# Heavy- and light-chain changes in an antibody Fv against a Geobacter Bro-N domain protein

The target was a Bro-N domain-containing protein from Geobacter metallireducens; the sequence used may be one domain of it.

Target: MSKRLSKDIAGKHVSPFEQIKRTNDAGSEFWSSRDFAQILDYADYRNFEQVVTKARTACFNSGQRIDDHFVDVTEMVDLGSGAKRQVKSVFLSRYACYLIVQNADPSKEIVALGQTYCRLPTA

The binder was an antibody Fv, a heavy-chain variable domain paired with a light-chain variable domain.

Starting design: VH: QVQLVQSGAEVKKPGASVKVSCKASGYTYYYYYIHWVRQAPGQGLEWMGNIKLDNDSTNYAEKFKNRVTMTRDTSISTAYMELSRLRSDDTAVYYCARYNPLLIEHYWGQGTLVTVSS VL: DIVMTQSPLSLPVTPGEPASISCRSSQNLLGLFNRDGLEWYLQKPGQSPQLLIYKKHLRQSGVPDRFSGSGSGTDFTLKISRVEAEDVGVYYCFQRGPDQDTFGQGTKVEIK

Predicted structure:
């Protein structure tokens, strides 16, 4: 079964990146690096951590405050059996997601879709 | 939802130490830092330092560097600030705080009055 | 170390009139690495501080639109267009640096 990529959406389809967006009580949008790694098809999160590190460097070099875009956290995640464990994660702004996608493996189809999603302003 | 509850007021003599606790509740993840800020009577807010939750890394204001120790115990969601060799001018309310500019979240503890008197 | 200097330190006001608080940093907070960490806090009598303004000019949720922040570089301003009795307290500017955070001295706003 193929995973269809979103294209030429007239505002009616929800991209995989929008589906993993979180919103806090103040209405701020953010993403988890754990969810983002899964959407970008990184089987080993440690390989994705290298991508996040490059994105932090790009953020700094672009003149942005890293703390405004990348927040290291520990989250509780479900193990699929009702058990939970603590994992290290990073909460991401939309700009951080853009930088991550720019530094992710370009051979992955989902990465190309993420570049479009993160780059386009909300119309 | 997130609450930071601090330990109760303390009275200490000069030369002693004090350890203030800050317990977080209502919380699904840990922020990068817990910050400590103090306020002497009739004075302004003074940043003392912070501790990173995932590896105990600390960053202390130079004024307090040789007298302060910040620690945490994640099993009970609690951060600690210990100030040693107390002087009368350490009399202040001590706050713990969490703030996050990405999420626009800021939570302050209720403050802990520490009185240092002979 | 960055020093944040507020003026005035005491600001008696008449309700309904505007108020303005100035904050100056000892170092430029703008540059190649834009530092959007300039914040304004209000500490009402007997309370913990609360955030009013973040990123120099954005209001926190629940903060009335009579509060506005502006400025860049070394000079920053908090304005209250029409002061109300509930606005009394001490206002602090706050900057987050790479290794140190700094509060201004505070400006006490009180009713004449």
């Amino acid at each position: 079964m193929s995973k269809r990529l979103s294209k030429d959406i007239a505002g009616k389809h929800v991209s995989p990146f929008e589906q993993i967006k979180r919103t806090n009580d103040a209405g701020s949008e953010f993403w988890s690096s754990r969810d983002f790694a899964q959407i970008l098809d990184y089987a080993d999160y440690r390989n994705f951590e290298q991508v996040v590190t490059k994105a932090r460097t790009a953020c700094f070099n672009s003149g942005q405050r890293i703390d405004d875009h990348f927040v290291d956290v520990t989250e509780m995640v479900d193990l699929g059996s009702g058990a939970k464990r603590q994992v290290k994660s990073v909460f991401l702004s939309r700009y951080a997601c853009y930088l991550i996608v720019q530094n992710a493996d370009p051979s992955k189809e989902i990465v190309a879709l993420g570049q479009t999603y993160c780059r386009l302003p909300t119309a | 939802q997130v609450q930071l509850v601090q330990s109760g007021a303390e009275v200490k003599k000069p030369g002693a130490s004090v350890k203030v606790s800050c317990k977080a509740s209502g919380y699904t993840y840990y922020y990068y830092y817990i910050h400590w800020v103090r306020q002497a009577p009739g004075q302004g807010l003074e940043w003392m330092g912070n501790i990173k939750l995932d590896n105990d890394s600390t960053n202390y204001a130079e004024k307090f560097k040789n007298r302060v120790t910040m620690t945490r115990d994640t099993s009970i969601s609690t951060a600690y600030m210990e100030l040693s060799r107390l002087r009368s001018d350490d009399t202040a309310v001590y706050y713990c705080a969490r703030y996050n500019p990405l999420l626009i979240e800021h939570y302050w503890g209720q403050g802990t009055l520490v009185t240092v008197s002979s | 170390d960055i020093v944040m200097t507020q003026s005035p330190l005491s600001l008696p006001v008449t309700p309904g009139e505007p108020a303005s608080i100035s904050c100056r940093s000892s170092q430029n907070l703008l540059g190649l690495f834009n530092r959007d960490g300039l914040e304004w806090y209000l500490q009402k009598p007997g309370q913990s501080p609360q955030l009013l303004i973040y990123k120099k000019h954005l209001r926190q949720s629940g903060v009335p639109d009579r509060f506005s922040g502006s400025g860049s570089g070394t000079d920053f301003t908090l304005k209250i267009s029409r002061v109300e009795a509930e606005d009394v307290g001490v206002y602090y500017c706050f900057q987050r640096g790479p290794d140190q955070d700094t509060f201004g001295q505070g400006t006490k706003v009180e009713i004449k």

Residues are numbered sequentially along each chain as shown, not by an antibody numbering scheme. Everything below, structures and outcomes alike, was computed; nothing was measured in an assay.

## The site

The binder faced a mixed surface on the target. One part was greasy: Phe30, Val71, Val73, Phe91 and Leu92, all on strands. Beside it lay acidic residues, with Asp67 and Asp68 on a helix and Asp72 on a strand. The target's Arg65, in a loop, put a positive charge close to those acids. Gly63 and Gln64 shared that loop, and Tyr95 sat on a helix.

In the starting model, the third heavy-chain loop (CDR-H3) covered much of the greasy part. Heavy-chain Leu102 rested against the target's Val71, Phe91, Leu92 and Ser93, while heavy-chain Leu103 met Phe30 and Phe91 and used its backbone to hydrogen-bond to Asn24. Light-chain Arg96, in CDR-L3, formed a salt bridge with the target's Asp68 but also sat near Arg65, which carries the same charge.

Each mutant below carried its change on the parent sequence, meaning the best design up to that point, and was compared with it.

## Heavy-chain P101S

Predicted binding was improved by P101S in CDR-H3, and the change was carried into the parent sequence. Heavy-chain Pro101 had rested against the target's Asp68. Ser101 instead made a hydrogen bond to that residue. Light-chain Pro98, which was not altered, also gained contacts with the target's Phe60 and Gly63. A likely reason for the gain is polarity: a small hydroxyl side chain can hydrogen-bond to an acid, and proline's side chain cannot.

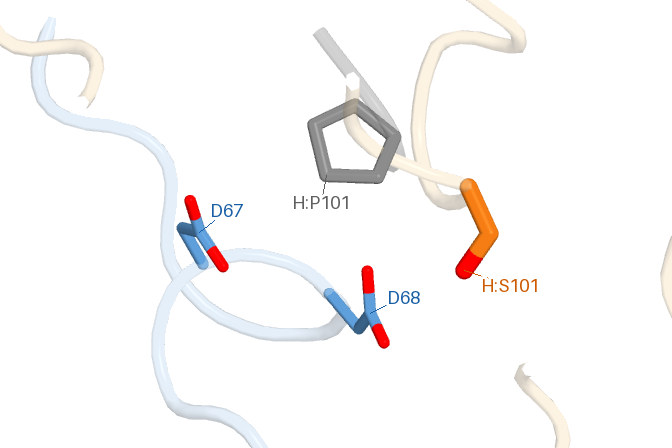
Heavy-chain P101S beside the target's Asp67 and Asp68, with the old side chain in gray, the new one in orange and the target's residues in blue. Throughout, dashed lines are the polar contacts of just the one model drawn; the text counts only contacts that most of the models share.

## Heavy-chain L102Y

The L102Y mutant, changed in the middle of CDR-H3, ranked far worse in the predictions, so the parent sequence was kept. In that parent, heavy-chain Leu102 lay against the target's Phe30, Asp68, Val71, Phe91, Leu92 and Ser93, and its backbone hydrogen-bonded to Ser28. With Tyr102 the model gave no placement that could be trusted, so no new contacts can be read from it. Tyrosine is larger than leucine and carries a polar hydroxyl, and it may have been too big for a position this closely surrounded.

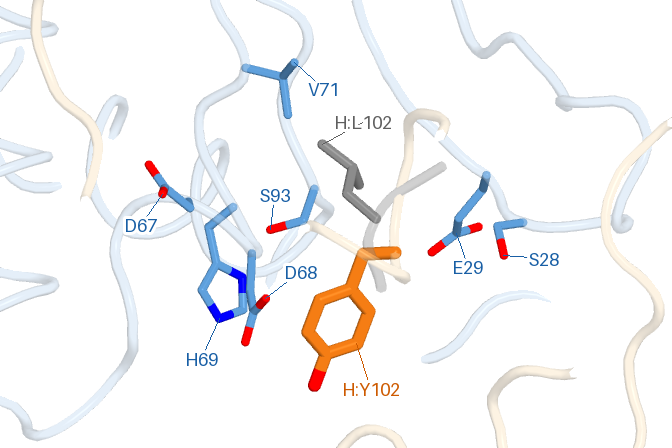
Heavy-chain L102Y, shown with the target's Ser28, Asp68, Val71 and Ser93 among the surrounding residues.

## Heavy-chain L103W

L103W was predicted to be strongly damaging, and the parent sequence stood. Heavy-chain Leu103, also in CDR-H3, had its side chain against the target's Phe30 and Phe91, while its backbone hydrogen-bonded to Asn24. The tryptophan mutant had no reliable modelled pose. Tryptophan is hydrophobic enough for such a neighborhood, so size is the more likely problem: it is much bulkier than leucine.

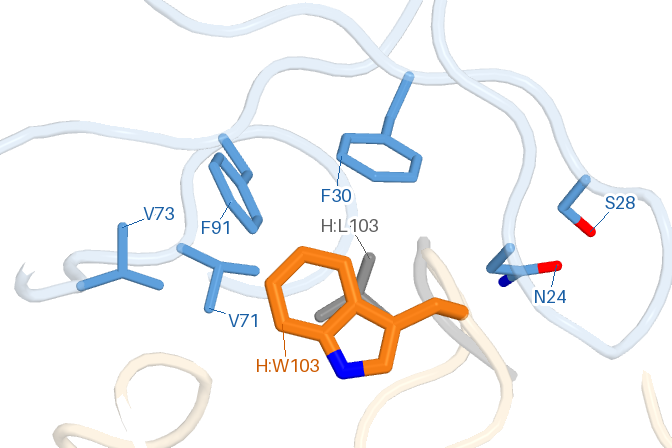
Heavy-chain L103W near the target's Asn24, Phe30, Val71 and Phe91.

## Heavy-chain L103D

This mutant, L103D, was likewise predicted to bind far worse, and it was not kept. The contacts at stake were those of heavy-chain Leu103 just described, with Phe30, Phe91 and Asn24 of the target. Again the model could not place the binder with confidence. Here size is an unlikely culprit, since aspartate is no larger than leucine. Its negative charge probably suited the two phenylalanines poorly.

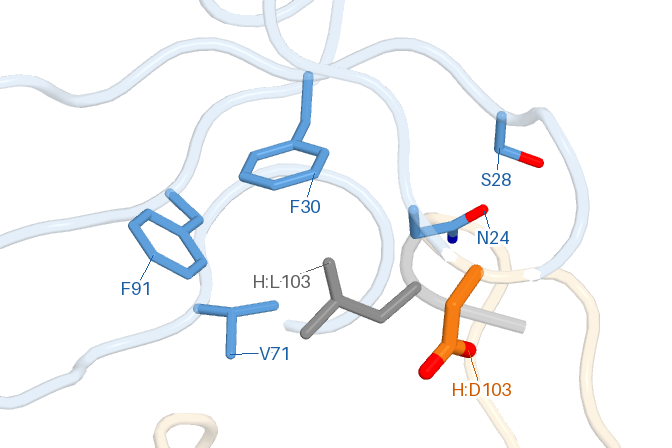
Heavy-chain L103D near the target's Asn24, Phe30, Val71 and Phe91.

## Heavy-chain Y33K

With Y33K, in CDR-H1, predicted binding was essentially unchanged, and the parent sequence was retained. Heavy-chain Tyr33 had rested against the target's Asp67. Lys33 made a salt bridge with the same residue, as its positive charge allows, and light-chain Arg96 gained a backbone hydrogen bond to the target's Arg65. The binder also shifted on the target, however. Heavy-chain Tyr29 lost its contact with Val73, Tyr31 lost Asp72, and Leu102 lost Phe30. Those losses may have offset the new salt bridge.

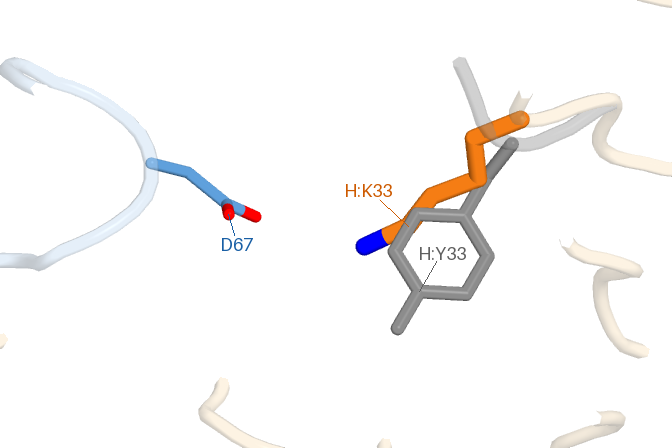
Heavy-chain Y33K and the target's Asp67, with the old binder laid onto the new pose.

## Light-chain F33S

F33S, in CDR-L1, was predicted to be tolerated: the mutant ranked about level with the parent sequence, which stayed in place. Light-chain Phe33 had lain against the target's Tyr95. Ser33 was left with only marginal contact, near Gly63 and Gln64, and heavy-chain Tyr31 lost its contact with Asp72. Serine is too small to replace the aromatic surface of phenylalanine, yet the ranking hardly moved, which suggests that the Tyr95 contact contributed little.

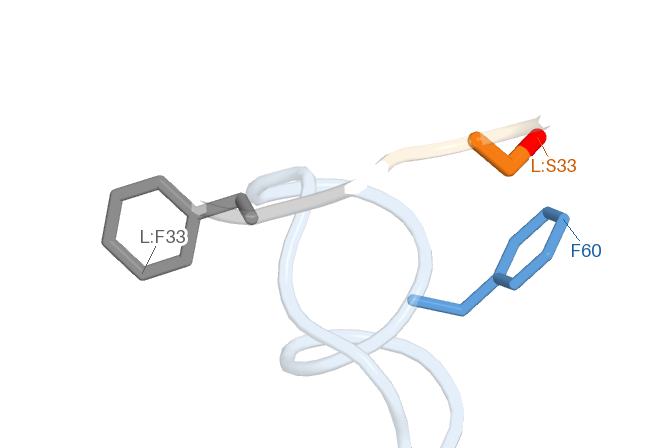
Light-chain F33S near the target's Phe60, with the old binder laid onto the new pose.

## Light-chain G37R

The G37R mutant ranked better than its parent in the predictions and became the new parent sequence. Light-chain Gly37, in CDR-L1, had made no lasting contact with the target. Arg37 reached the target's Arg65 and lay against it. Elsewhere, light-chain Arg96 added a salt bridge with Asp67, light-chain Phe33 touched Pro121, and heavy-chain Tyr31 touched Thr74, while heavy-chain Leu102 lost Phe30. The direct contact does not readily explain the gain, because two arginines carry like charges. The added contacts elsewhere may have helped, but the model does not separate their effects.

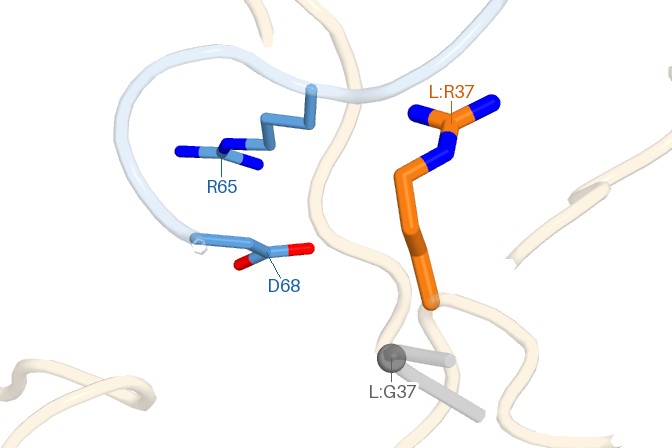
Light-chain G37R near the target's Arg65 and Asp68.

## Light-chain R96D

Reversing the charge in CDR-L3 with R96D was predicted to be severely damaging, and the parent sequence was left as it was. Light-chain Arg96 had formed salt bridges with the target's Asp67 and Asp68 while sitting close to the like-charged Arg65. Asp96 turned this around, with a salt bridge and a backbone hydrogen bond to Arg65, but the bridges to the two aspartates were gone. The pose shifted too, and several contacts of heavy-chain Tyr31, heavy-chain Ile104 and light-chain Phe33 were lost or exchanged. A negative side chain near Asp67 and Asp68 was probably unfavorable, and the new bridge to Arg65 did not make up for it.

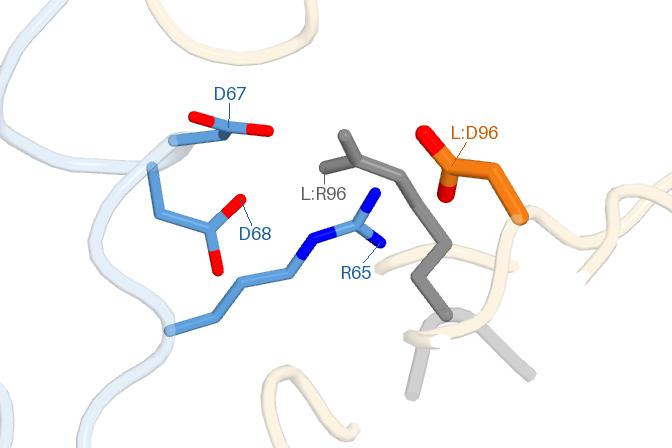
Light-chain R96D among the target's Arg65, Asp67 and Asp68.

## Light-chain G31Y

G31Y, in CDR-L1, ranked far worse by prediction and was set aside. Light-chain Gly31 had only grazed the target's Gln64. Tyr31 made fuller contact, lying against Gly63 and Gln64, and light-chain Phe33 regained Tyr95. In exchange, light-chain Leu32 lost Tyr95, Phe33 lost Pro121, and heavy-chain Tyr31 lost Thr74. Replacing a glycine with a large aromatic may have pushed neighboring residues out of place; the local contacts alone would not have suggested so large a drop.

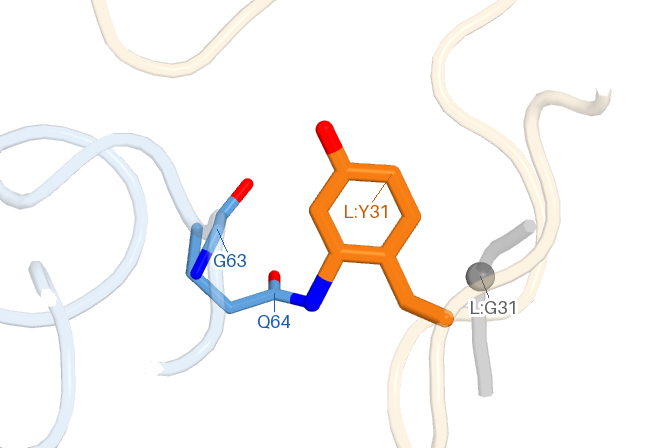
Light-chain G31Y against the target's Gly63 and Gln64, with the old binder laid onto the new pose.

## Light-chain R96L

R96L was predicted to be advantageous, and the parent sequence took it up. The change removed the salt bridges that light-chain Arg96 had made with the target's Asp67 and Asp68. Leu96 kept the contact with Arg65, now without a like charge beside it, and heavy-chain Asn100 gained a hydrogen bond to Asp67. An uncharged side chain probably suited this spot because it repels neither the target's arginine nor its aspartates. That reading also fits the poor result for R96D, which set a negative charge near those acids.

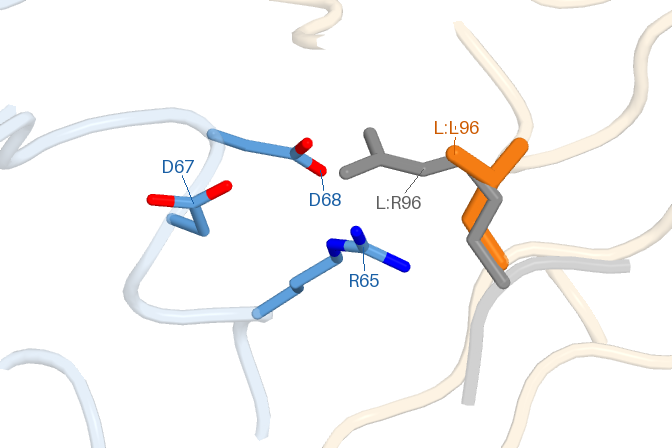
Light-chain R96L among the target's Arg65, Asp67 and Asp68.

## Heavy-chain K52R

Although it conserved the charge, K52R in CDR-H2 was predicted to bind far worse, and the parent sequence was kept. Heavy-chain Lys52 had formed a salt bridge with the target's Asp72. Arg52 lay instead against Phe60 and Ile66. Heavy-chain Asn100 lost its hydrogen bond to Asp67, while Ser101 made two hydrogen bonds to Asp68, one of them from its backbone. Charge alone cannot account for the result; the larger arginine side chain may not have fitted where lysine did.

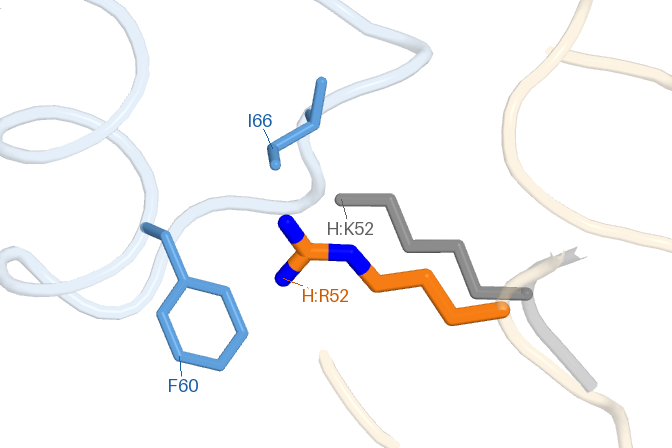
Heavy-chain K52R near the target's Phe60 and Ile66, with the old binder laid onto the new pose.

## Heavy-chain L102N

For L102N, predicted binding was greatly reduced, and the change was dropped. Heavy-chain Leu102 still lay among the target's Phe30, Val71, Phe91, Leu92 and Ser93, with its backbone hydrogen bond to Ser28. The asparagine mutant yielded no dependable pose. Asparagine is close to leucine in size but polar, so the loss of hydrophobic character is the likely reason.

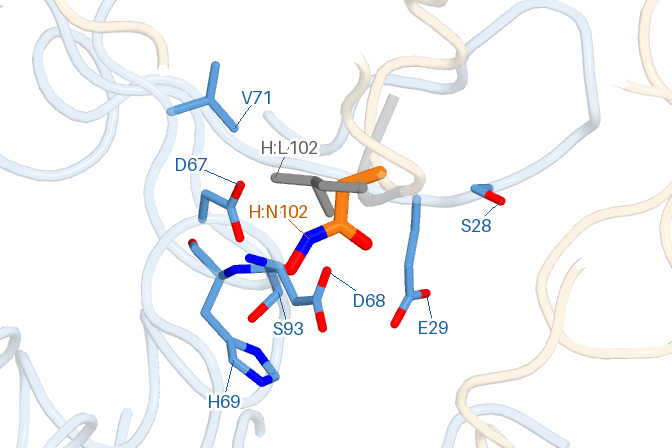
Heavy-chain L102N, shown with the target's Ser28, Asp68, Val71 and Ser93 among the surrounding residues.

## Light-chain P98L

P98L, in CDR-L3, left predicted binding about where it was, and the parent sequence did not change. Light-chain Pro98 had no lasting contact with the target in this parent. Leu98 rested against Gln64 and Arg65, but the added contact brought no clear benefit, perhaps because both target residues are polar and offer little to a greasy side chain.

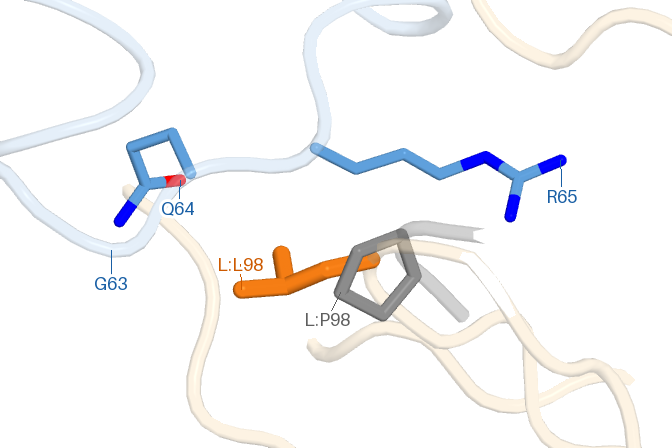
Light-chain P98L near the target's Gly63, Gln64 and Arg65.

## Heavy-chain Y33E

The Y33E mutant was predicted to bind far worse than the parent sequence, which was retained. Heavy-chain Tyr33 had again been in contact with the target's Asp67. Glu33 placed a second negative charge next to that acid, and repulsion between the two is the probable cause. The pose shifted as well: heavy-chain Lys52 lost its salt bridge with Asp72, Tyr29 lost Val73, and Tyr31 lost Thr74.

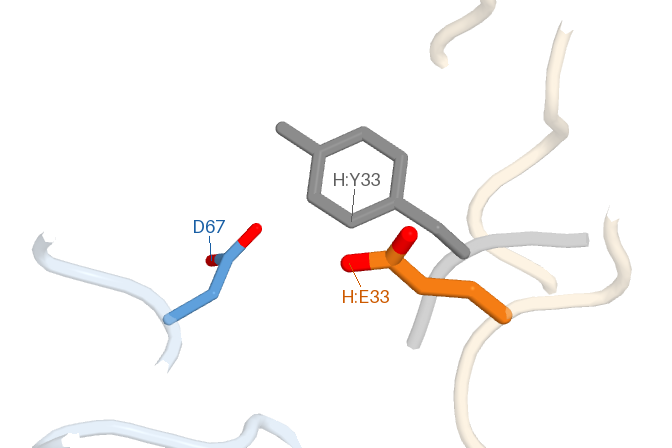
Heavy-chain Y33E and the target's Asp67.

## Heavy-chain Y33W

Y33W ranked level with the parent sequence in the predictions and was not carried forward. Trp33 made only slight contact with the target's Asp67, less than heavy-chain Tyr33 had, and light-chain Asp101 lost a salt bridge with Arg65. Tryptophan is still an uncharged aromatic, which may be why the swap was tolerated.

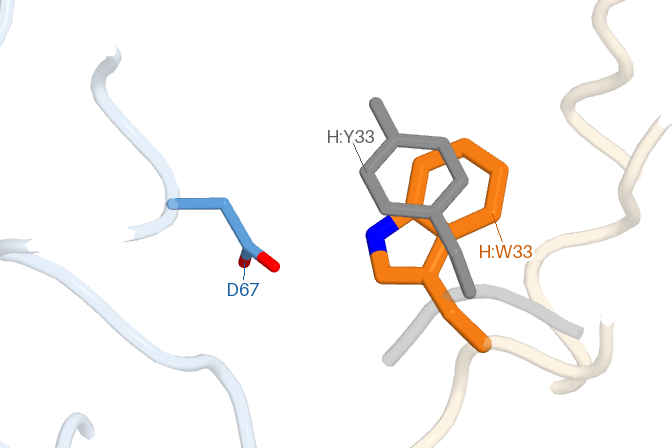
Heavy-chain Y33W and the target's Asp67.

## Heavy-chain T28H

Predicted binding was unchanged, within the resolution of the ranking, by T28H in CDR-H1, and the parent sequence stood. Heavy-chain Thr28 had only skirted the target's Thr74, and His28 had no lasting contact at all. Heavy-chain Tyr29 lost its contact with Val73. A position this far out on the rim probably had little to lose.

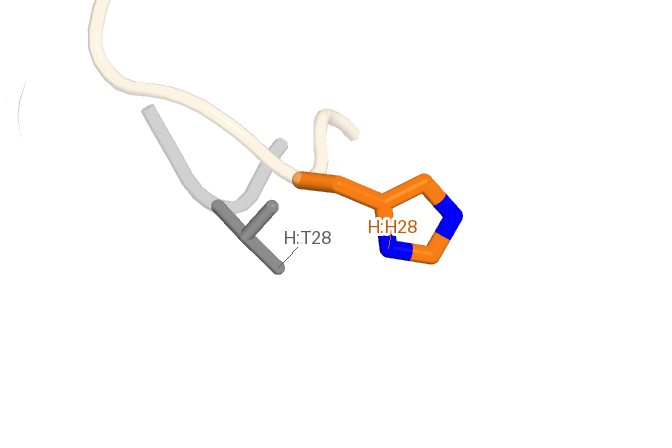
Heavy-chain T28H, with no target residue close enough to be drawn.

## The best design

The best design carried heavy-chain P101S with light-chain G37R and R96L. It was predicted to bind far better than the starting design, and its modelled interface was confident.

Final design: VH: QVQLVQSGAEVKKPGASVKVSCKASGYTYYYYYIHWVRQAPGQGLEWMGNIKLDNDSTNYAEKFKNRVTMTRDTSISTAYMELSRLRSDDTAVYYCARYNSLLIEHYWGQGTLVTVSS VL: DIVMTQSPLSLPVTPGEPASISCRSSQNLLGLFNRDRLEWYLQKPGQSPQLLIYKKHLRQSGVPDRFSGSGSGTDFTLKISRVEAEDVGVYYCFQLGPDQDTFGQGTKVEIK

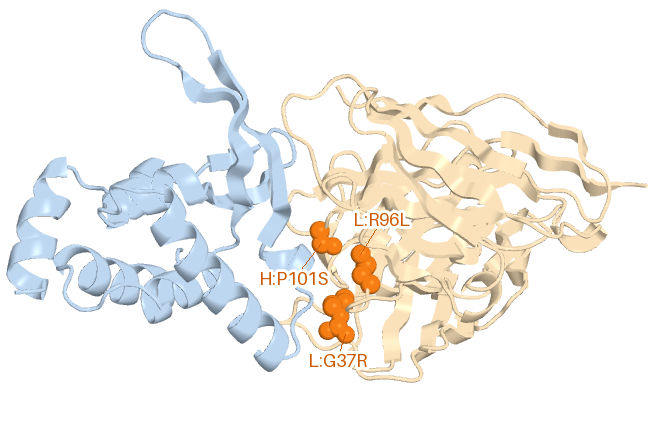
The whole final complex, with the target in pale blue, the binder in pale orange and the changed side chains as orange spheres.

## What this target wanted from a binder

The predictions favored a hydrophobic, leucine-sized core in CDR-H3. At heavy-chain 102, facing the target's Phe30, Val71, Phe91 and Leu92, both a larger aromatic and a polar side chain were strongly disfavored. At heavy-chain 103, against Phe30 and Phe91, the same held for a bulky aromatic and an acid. Leucine was the best choice tried at both.

Around the acidic residues, the predictions favored avoiding negative charge. Heavy-chain 33, next to Asp67, accepted tyrosine, lysine or tryptophan about equally but not glutamate. Heavy-chain 52 favored lysine, which paired with Asp72; arginine, with the same charge, was no substitute.

Near Arg65, light-chain 96 favored an uncharged leucine over arginine, and aspartate was by far the worst of the three. Arginine at light-chain 37 was favored over glycine, though the contacts do not say clearly why. Glycine was strongly favored over tyrosine at light-chain 31.

Serine was favored over proline at heavy-chain 101, but its hydrogen bond to Asp68 was missing from the final model, so that explanation remains tentative. Light-chain 33 and 98 and heavy-chain 28 tolerated the single change tried at each, and they look like poor places to seek large gains. Heavy-chain Tyr29, Tyr31 and Ile104 also touched the target in the final model, but they were never varied, so their importance is untested.